Student: The target is a transposase family protein from Lactobacillaceae, possibly just one domain of it, and the binder is a 64-residue minibinder.

Target: MDDSIKDALGITDTRVTFDEKFKQTHSEEITPKGVAYVWNLKLSYPMNCPNCKKRMNYNGTKTVIHQAIPTGTKLNFFRIRKQKYLCKYCGNTEIAMLKDVTALYSFSLTPDQQEANH

Starting design: NPRIRRQALATRQYLIKVVFNLLTVEDGTARFARTPGERAAQRAILRRNLSEGNARARRLEAAL

Predicted complex (target, then binder):
């Protein structure tokens, strides 16, 4: 993933990359709310078990959708395939955790949406 | 400062559009750059806009 592109998307976690599972780094998809850009991302890094301090095994993935700043009339989403982990010694499981990606996009929440959720 | 916050947001929205256009030039699907010469010219413009926009975004966000 080009560092200039990562900067522009507001992705500060250096471990985030474009997901090689997809031929295209992004896709245009139709949703009930309109046309959206969906960015295909992956988050995986070596992790040691917090209990055993041993290197954890990869144990599948979990995909999450994260809303980014809209561009005009189009929605933007990050589709992030997060690495899952298993400690073969104690059975502890973990999922890769994003750093600070959402802080830059908190500007987009409307007051009405926040009040409706109360 | 709400003025700087609005400018930072607008710059991020602009940058996402620049990235989208650059990627369509790179994968050959851009409707605004159909020949190799047009793609090369547009790539250079979009790369410059990306660099300048990133610098602007960093300045604005540092001032928050």
């Amino acid at each position: 993933m080009d560092d200039s592109i990562k900067d522009a998307l507001g992705i500060t976690d250096t471990r985030v990359t474009f997901d090689e599972k997809f031929k295209q780094t992004h896709s245009e998809e139709i949703t009930p709310k309109g046309v959206a850009y969906v960015w295909n991302l992956k988050l995986s890094y070596p992790m040691n078990c917090p209990n055993c301090k041993k290197r954890m095994n990869y144990n599948g993935t979990k995909t999450v959708i994260h809303q980014a700043i809209p561009t005009g009339t189009k929605l933007n989403f990050f589709r992030i395939r997060k690495q899952k982990y298993l400690c073969k010694y104690c059975g502890n499981t973990e999922i890769a955790m994003l750093k600070d990606v959402t802080a830059l996009y908190s500007f987009s929440l409307t007051p009405d949406q926040q009040e409706a959720n109360h | 400062n709400p003025r700087i916050r609005r400018q930072a947001l607008a710059t991020r929205q602009y940058l996402i559009k620049v990235v989208f256009n650059l990627l369509t030039v790179e994968d050959g699907t851009a409707r605004f750059a159909r020949t190799p010469g047009e793609r090369a010219a547009q790539r250079a413009i979009l790369r410059r806009n990306l660099s300048e926009g990133n610098a602007r975004a960093r300045r604005l966000e540092a001032a928050l």

How does the binder sit?

Tutor: All structures and binding outcomes here are predictions, with no experimental measurements behind them. The binder's first helix makes most of the contact. Its Leu15, Val19, Phe20 and Leu23 cover a largely nonpolar surface formed by target Ile5, Ala8, His26, Tyr37 and Trp39, while its Gln13 and Ile16 meet the target loop around Ile69. Binder Arg12 hydrogen-bonds to the backbone of target Asp7 and Ala8. From the second helix, Arg47 and Arg58 form salt bridges with target Asp2 and Asp7, respectively.

Student: Taking that binder as the baseline, is the target predicted to be bound less tightly after N49R+A57L?

Tutor: No, more tightly, so this design becomes the baseline. Neither position, both in the second helix, steadily touches the target before or after. Elsewhere, binder Val19 and Leu23 gain packing on target Leu9 and Phe18, respectively, while binder Asn54 loses some. The effect may be indirect.

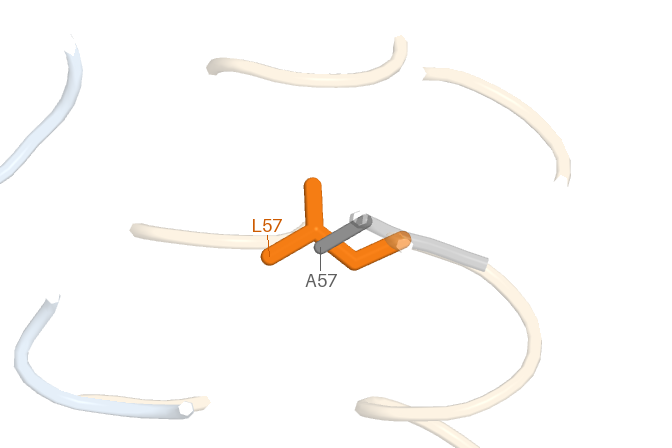
A57L, with no target residue close enough to draw; close-ups show old side chains in gray, new ones in orange and target residues in blue. Only one of the repeated predictions is pictured each time, with dashes for its possible hydrogen bonds; the discussion ignores those that don't recur across predictions.

Student: True or false: L23F+T24I is expected to weaken binding.

Tutor: True. Phe23 reaches beyond target Phe18 to Ile5, Thr25, His26 and Trp39, but Ile24 lacks threonine's hydroxyl and loses the hydrogen bond to target His26. Either that loss or an awkward fit of the larger ring could outweigh the extra packing.

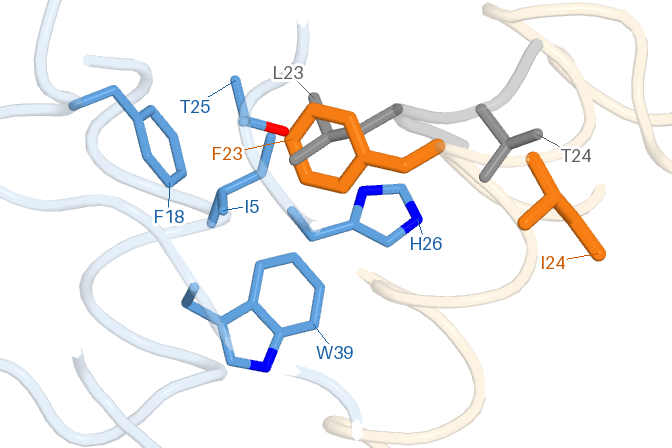
L23F+T24I with target Ile5, Phe18, Thr25, His26 and Trp39.

Student: What is the expected affinity change for Q13I+K17P+R34P?

Tutor: An increase, and all three mutations carry forward. Ile13 gives up glutamine's hydrogen bond to the backbone of target Pro70 and packs on Ile69 and Thr71, plausibly a better match for that greasy patch. Pro17 only grazes the target, and Pro34, in the binder's loop, makes no steady contact. Proline usually strains a helix, so its tolerance at 17 is notable, but no mutation can be credited alone.

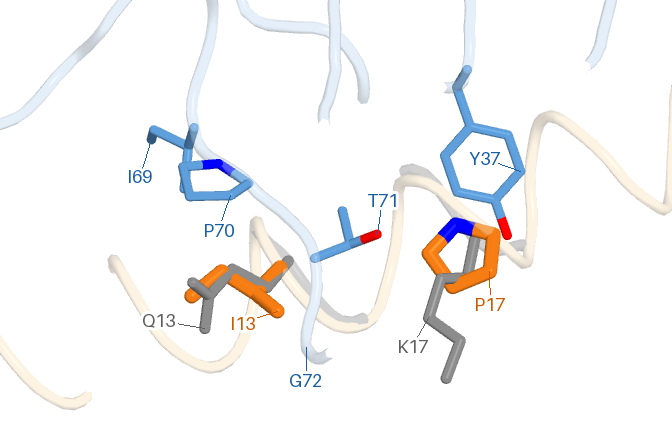
Q13I+K17P with target Tyr37, Ile69, Pro70, Thr71 and Gly72.

Student: How does A8F+L23V alter the predicted interaction?

Tutor: It is greatly diminished. Binder position 8 touches target Phe107 either way. The shorter Val23 keeps target His26 and Trp39 and picks up Thr25, but no longer reaches Ile5 or Phe18, which suggests leucine's length matters.

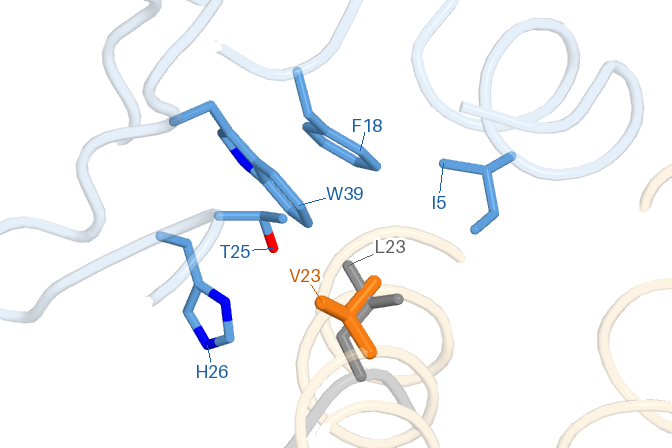
L23V with target Ile5, Phe18, Thr25, His26 and Trp39.

Student: In what direction, if any, would I13V+I16K+V19Y move predicted binding?

Tutor: Sharply downward, with no reliable pose from which to read new contacts. In the baseline, Ile16 lies against target Leu9, Tyr37 and Thr71, and Val19 against Ile5, Leu9 and Trp39. A charge and a bulky ring probably suit those nonpolar sites poorly, and position 13 shrinks too.

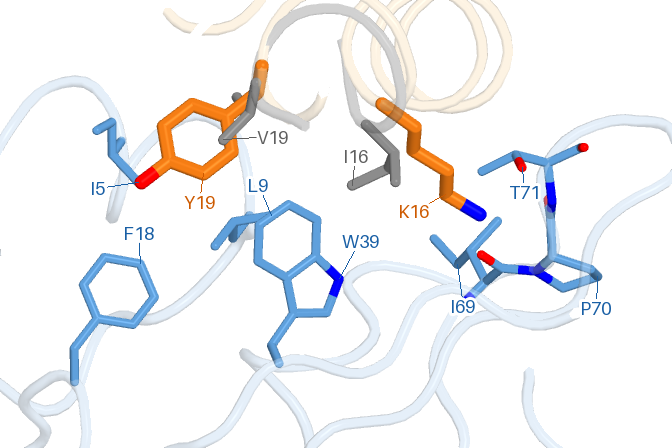
I16K+V19Y laid onto the earlier design's pose, with target Ile5, Leu9, Trp39, Ile69 and Thr71.

Student: Any predicted binding benefit from I16V+E61Y?

Tutor: None; it's a major liability. Val16 keeps target Tyr37 and Thr71 but loses Leu9, perhaps leaving a gap. Glu61 only brushes target Ser106, and Tyr61 finds no steady partner. Binder Arg12 also loses its bond to the backbone of target Asp7.

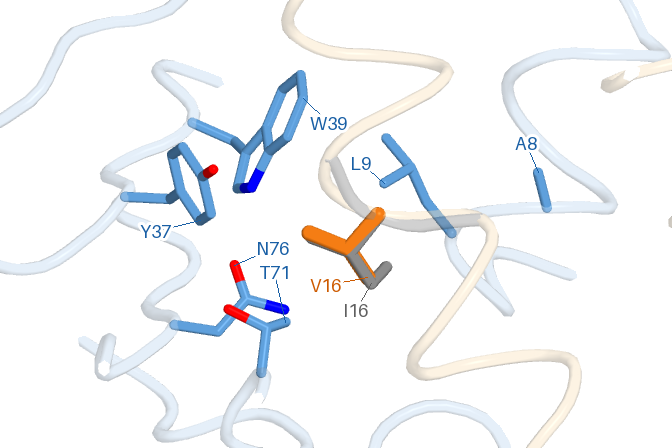
I16V with target Ala8, Leu9, Tyr37, Trp39, Thr71 and Asn76.

Student: Does the model have the target bound less tightly after R5I+L15W?

Tutor: Yes, far less tightly, and the binder's placement becomes uncertain. Baseline Arg5 hardly reaches target Phe107, whereas Leu15 rests on target Ala8. Tryptophan may be too large to lie so close to that target helix.

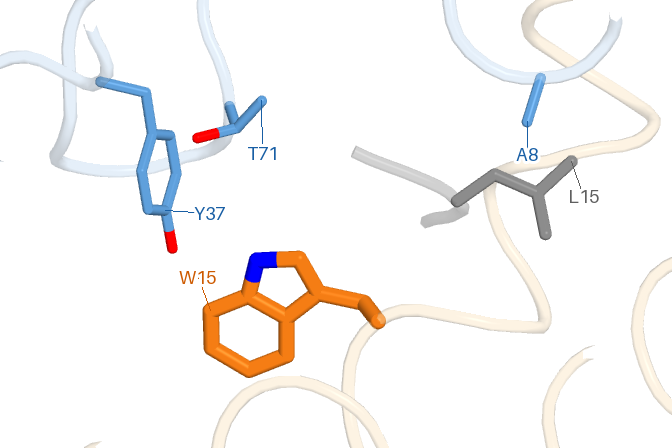
L15W laid onto the earlier design's pose, with target Ala8, Tyr37 and Thr71.

Student: True or false: L15I+F20M+L23S makes for a weaker binder in the predictions.

Tutor: True, much weaker, with no dependable binding mode. Baseline Phe20 spreads over target His26, Ser27, Glu28, Tyr37 and Trp39. Methionine lacks its flat ring, serine removes most of Leu23's nonpolar surface, and isoleucine changes the shape facing target Ala8. Any of these could contribute.

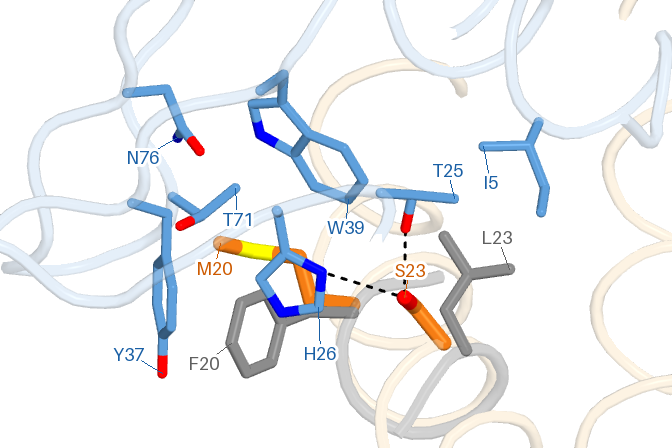
F20M+L23S with target Ile5, Thr25, His26, Tyr37 and Trp39.

Student: What affinity change is expected for V19I+R47S?

Tutor: A large decrease. Ser47 loses arginine's salt bridge to target Asp2 and hydrogen bond to Ser4. Ile19 keeps target Ile5 and Trp39 but trades Leu9 for Ala8, and binder Ile16 and Leu23 also lose packing. The missing charge pair and a disturbed fit are both plausible causes.

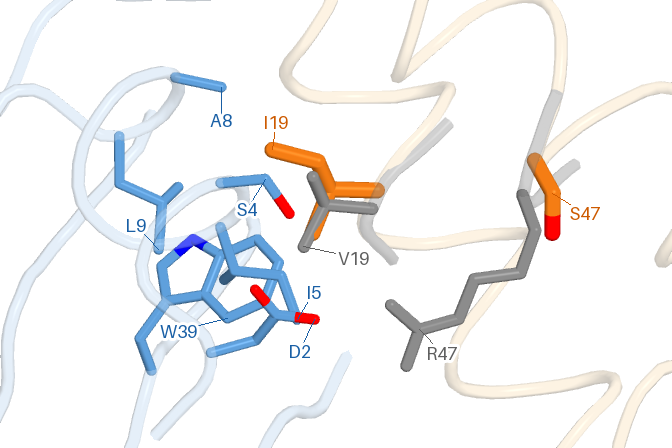
V19I+R47S with target Asp2, Ser4, Ile5, Ala8, Leu9 and Trp39.

Student: State how R12A+F20T+L23Q alters the modelled interaction.

Tutor: It is severely diminished, and no convincing complex emerges. Alanine cannot supply Arg12's hydrogen bonds to target Asp7, Ala8 and Ser106. Meanwhile, two polar residues replace the hydrophobic pair covering target Trp39, so the binder probably loses several supports at once.

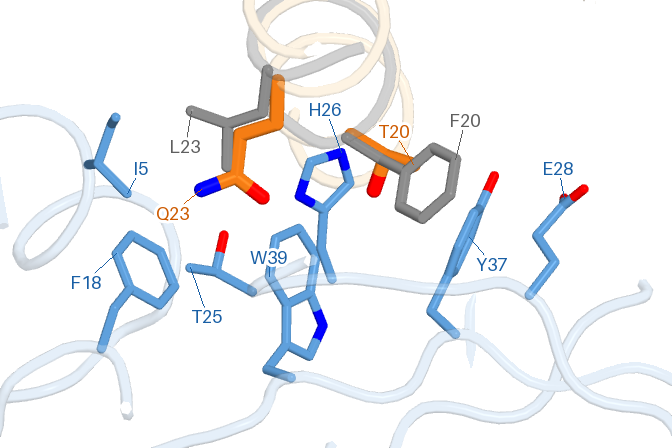
F20T+L23Q laid onto the earlier design's pose, with target Ile5, Phe18, His26, Tyr37 and Trp39.

Student: Which way, if any, would A8W+I13S+N54H move computed binding?

Tutor: Downward. Trp8 loses alanine's contact with target Phe107. Ser13 hydrogen-bonds to the backbone of target Pro70 but gives up packing on Ile69 and Thr71. His54 swaps asparagine's backbone bonds to target Ser4 and Ala8 for a bond to Asp7. The new polar contacts apparently don't repay the losses.

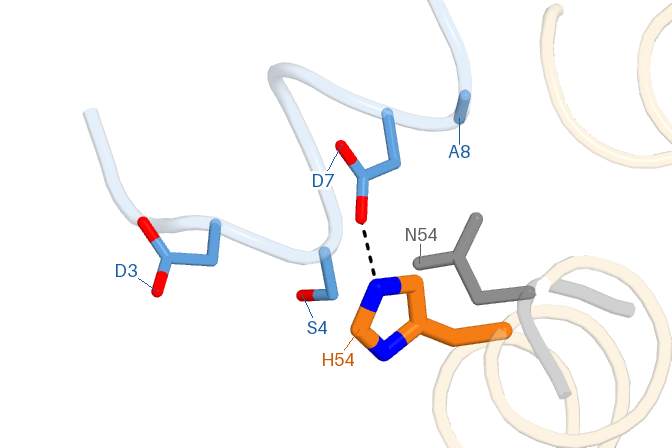
N54H with target Asp3, Ser4, Asp7 and Ala8.

Student: Is any binding benefit expected from I13L+L23H?

Tutor: No, a heavy cost, and the pose is too uncertain to interpret. Histidine brings polar nitrogens to where Leu23 meets target Ile5, Phe18, His26 and Trp39, a likely mismatch. Leu13 stays hydrophobic but branches differently, and its share of the effect is unknown.

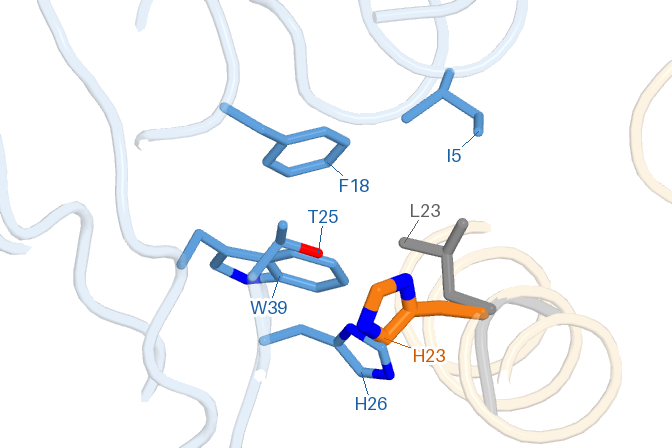
L23H laid onto the earlier design's pose, with target Ile5, Phe18, Thr25, His26 and Trp39.

Student: Will the target be bound less tightly after L15A+D27Y+E61Q?

Tutor: Yes, far less tightly by prediction, with no trustworthy placement. Baseline Asp27 and Glu61 only skim the target. Trimming Leu15, which covers target Ala8, is the most evident loss, though a tyrosine near target Gln24 and His26 might also interfere.

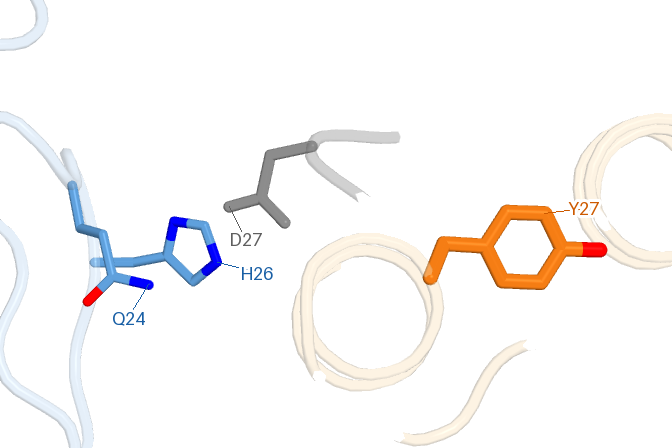
D27Y laid onto the earlier design's pose, with target Gln24 and His26.

Student: True or false: P2R+F20W is predicted to weaken binding.

Tutor: True, by a wide margin. Arg2 gains a salt bridge to target Glu115, and Trp20 touches the same residues as phenylalanine. However, binder Ile13, Ile16 and Leu23 lose target Thr71, Leu9 and Ile5, respectively. The larger ring may prop the helix away from the surface.

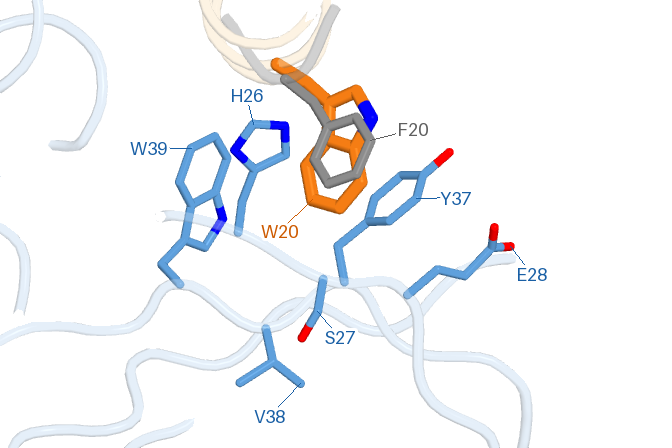
F20W with target His26, Ser27, Glu28, Tyr37, Val38 and Trp39.

Student: What is the expected affinity change for R12E+T29S?

Tutor: A steep decrease, leaving the binding mode unresolved. Glutamate cannot donate Arg12's hydrogen bonds to the target backbone, and it brings negative charge near target Asp7. That seems likelier to matter than the change at binder Thr29, which is only just in contact with target Gln24.

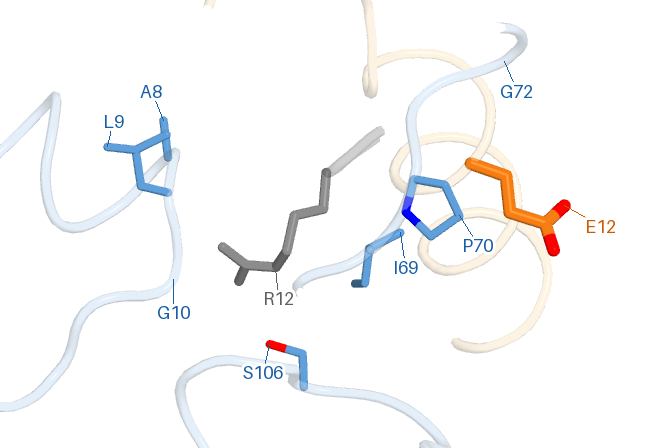
R12E laid onto the earlier design's pose, with target Ala8, Leu9, Gly10, Ile69 and Ser106.

Student: How does V19R+F20N alter the predicted interaction?

Tutor: It is greatly diminished, and no credible pose is found. Both baseline residues pack on target Trp39. Burying a charge and an amide there would probably cost them their bonds to water with little in return.

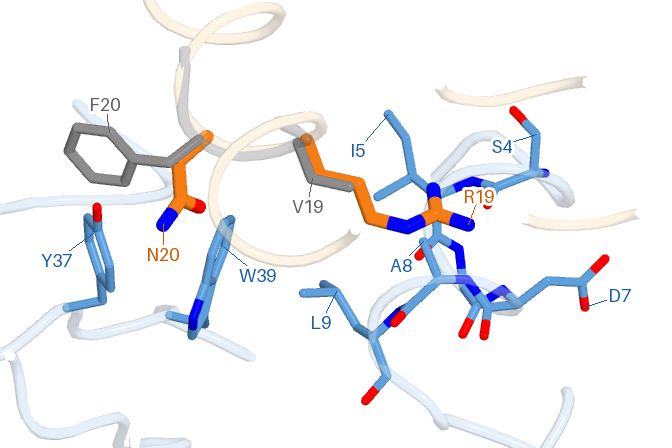
V19R+F20N laid onto the earlier design's pose, with target Ile5, Ala8, Leu9, Tyr37 and Trp39.

Student: In what direction, if any, would N1S+T24S move predicted binding?

Tutor: Upward, making this design the baseline. Position 1 has no steady target contact either way. Ser24 keeps the backbone hydrogen bond to target His26 and replaces threonine's packing there with another hydrogen bond. Dropping the methyl may let the hydroxyl orient better, although the two mutations aren't separated.

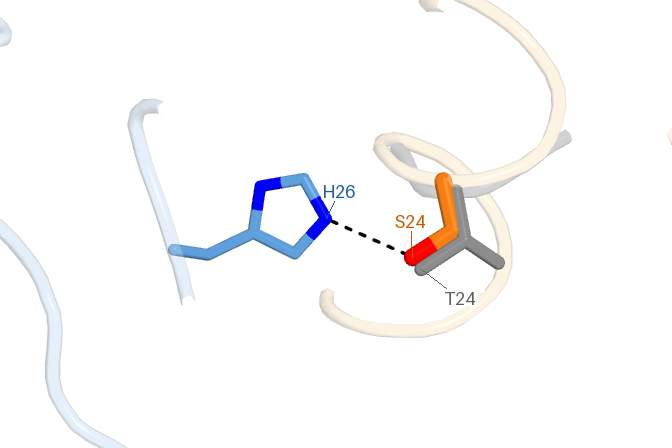
T24S with target His26.

Student: Any modelled benefit from I13V+F20L?

Tutor: None; it's a serious liability. Val13 merely grazes the target loop that isoleucine packs against. Leu20 keeps target His26, Tyr37 and Trp39 but loses Ser27 and Glu28, and binder Val19 loses target Ile5 and Leu9. Staying hydrophobic seems insufficient when the side chains shrink.

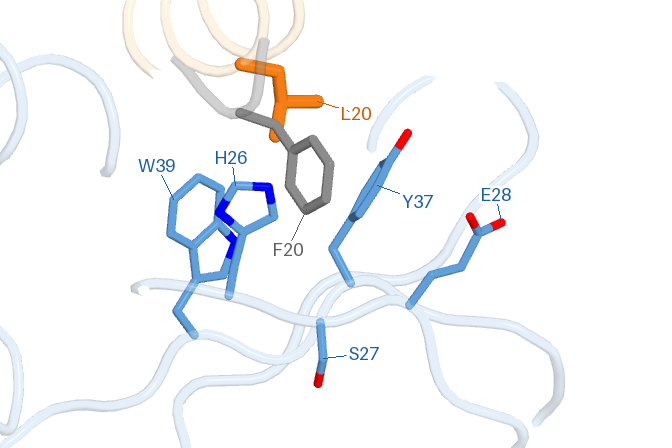
F20L with target His26, Ser27, Glu28, Tyr37 and Trp39.

Student: Is the target expected to be bound less tightly after I13Q+P17Q?

Tutor: Yes, less tightly. Gln13 regains the bond to the backbone of target Pro70 but loses Ile69, and Gln17 hydrogen-bonds to target Tyr37. Binder Ile16 loses that tyrosine, and binder Thr29 loses a bond to target Gln24. Again, added hydrogen bonds don't appear to make up for lost packing.

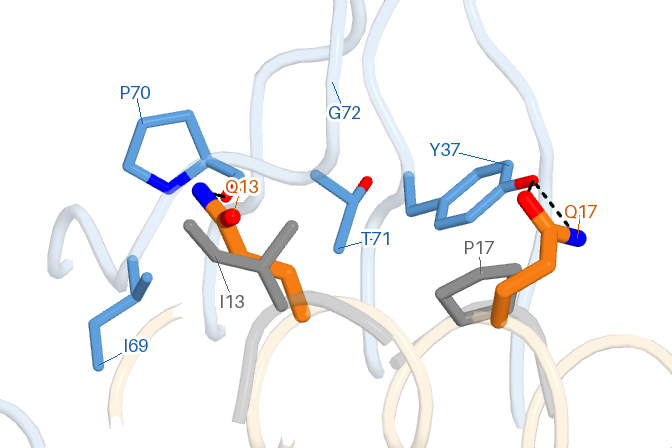
I13Q+P17Q with target Tyr37, Ile69, Pro70, Thr71 and Gly72.

Student: Which design comes out best overall?

Tutor: The one carrying N1S+Q13I+K17P+T24S+R34P+N49R+A57L. It is predicted to bind far better than the start, with a confidently modelled interface.

Final design: SPRIRRQALATRIYLIPVVFNLLSVEDGTARFAPTPGERAAQRAILRRRLSEGNARLRRLEAAL

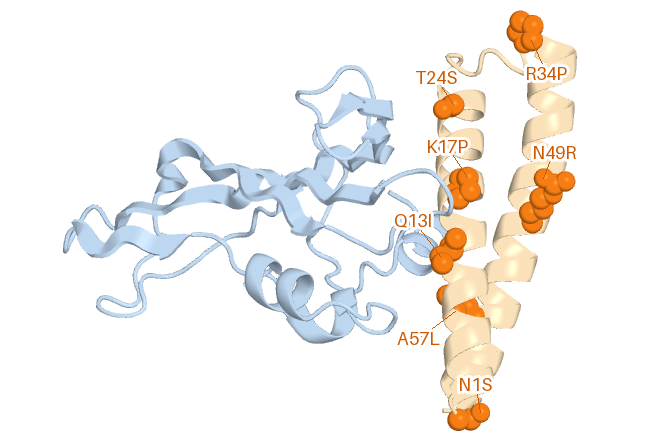
The whole final complex, with the target pale blue, the binder pale orange and side chains that differ from the start as orange spheres.

Student: So what does this target want from a binder?

Tutor: The predictions favor a helix with closely fitted hydrophobic side chains: Ile13 on target Ile69 and Thr71, Leu15 on target Ala8, Ile16 and Val19 on target Leu9, and Phe20 and Leu23 on target His26 and Trp39. Around them, they favor Arg12 bonding to the backbone of target Asp7 and Ala8, a small hydroxyl at 24 for target His26, Arg47 paired with target Asp2, and Asn54 bonding to the backbone of target Ser4 and Ala8.

They disfavor polar or charged residues in that hydrophobic row, larger rings at 15, 19, 20 or 23, shorter replacements, and removing either of those arginines. Because every variant combines mutations, these preferences are inferences, but a new hydrogen bond or salt bridge repeatedly fails to rescue a design that loses central packing.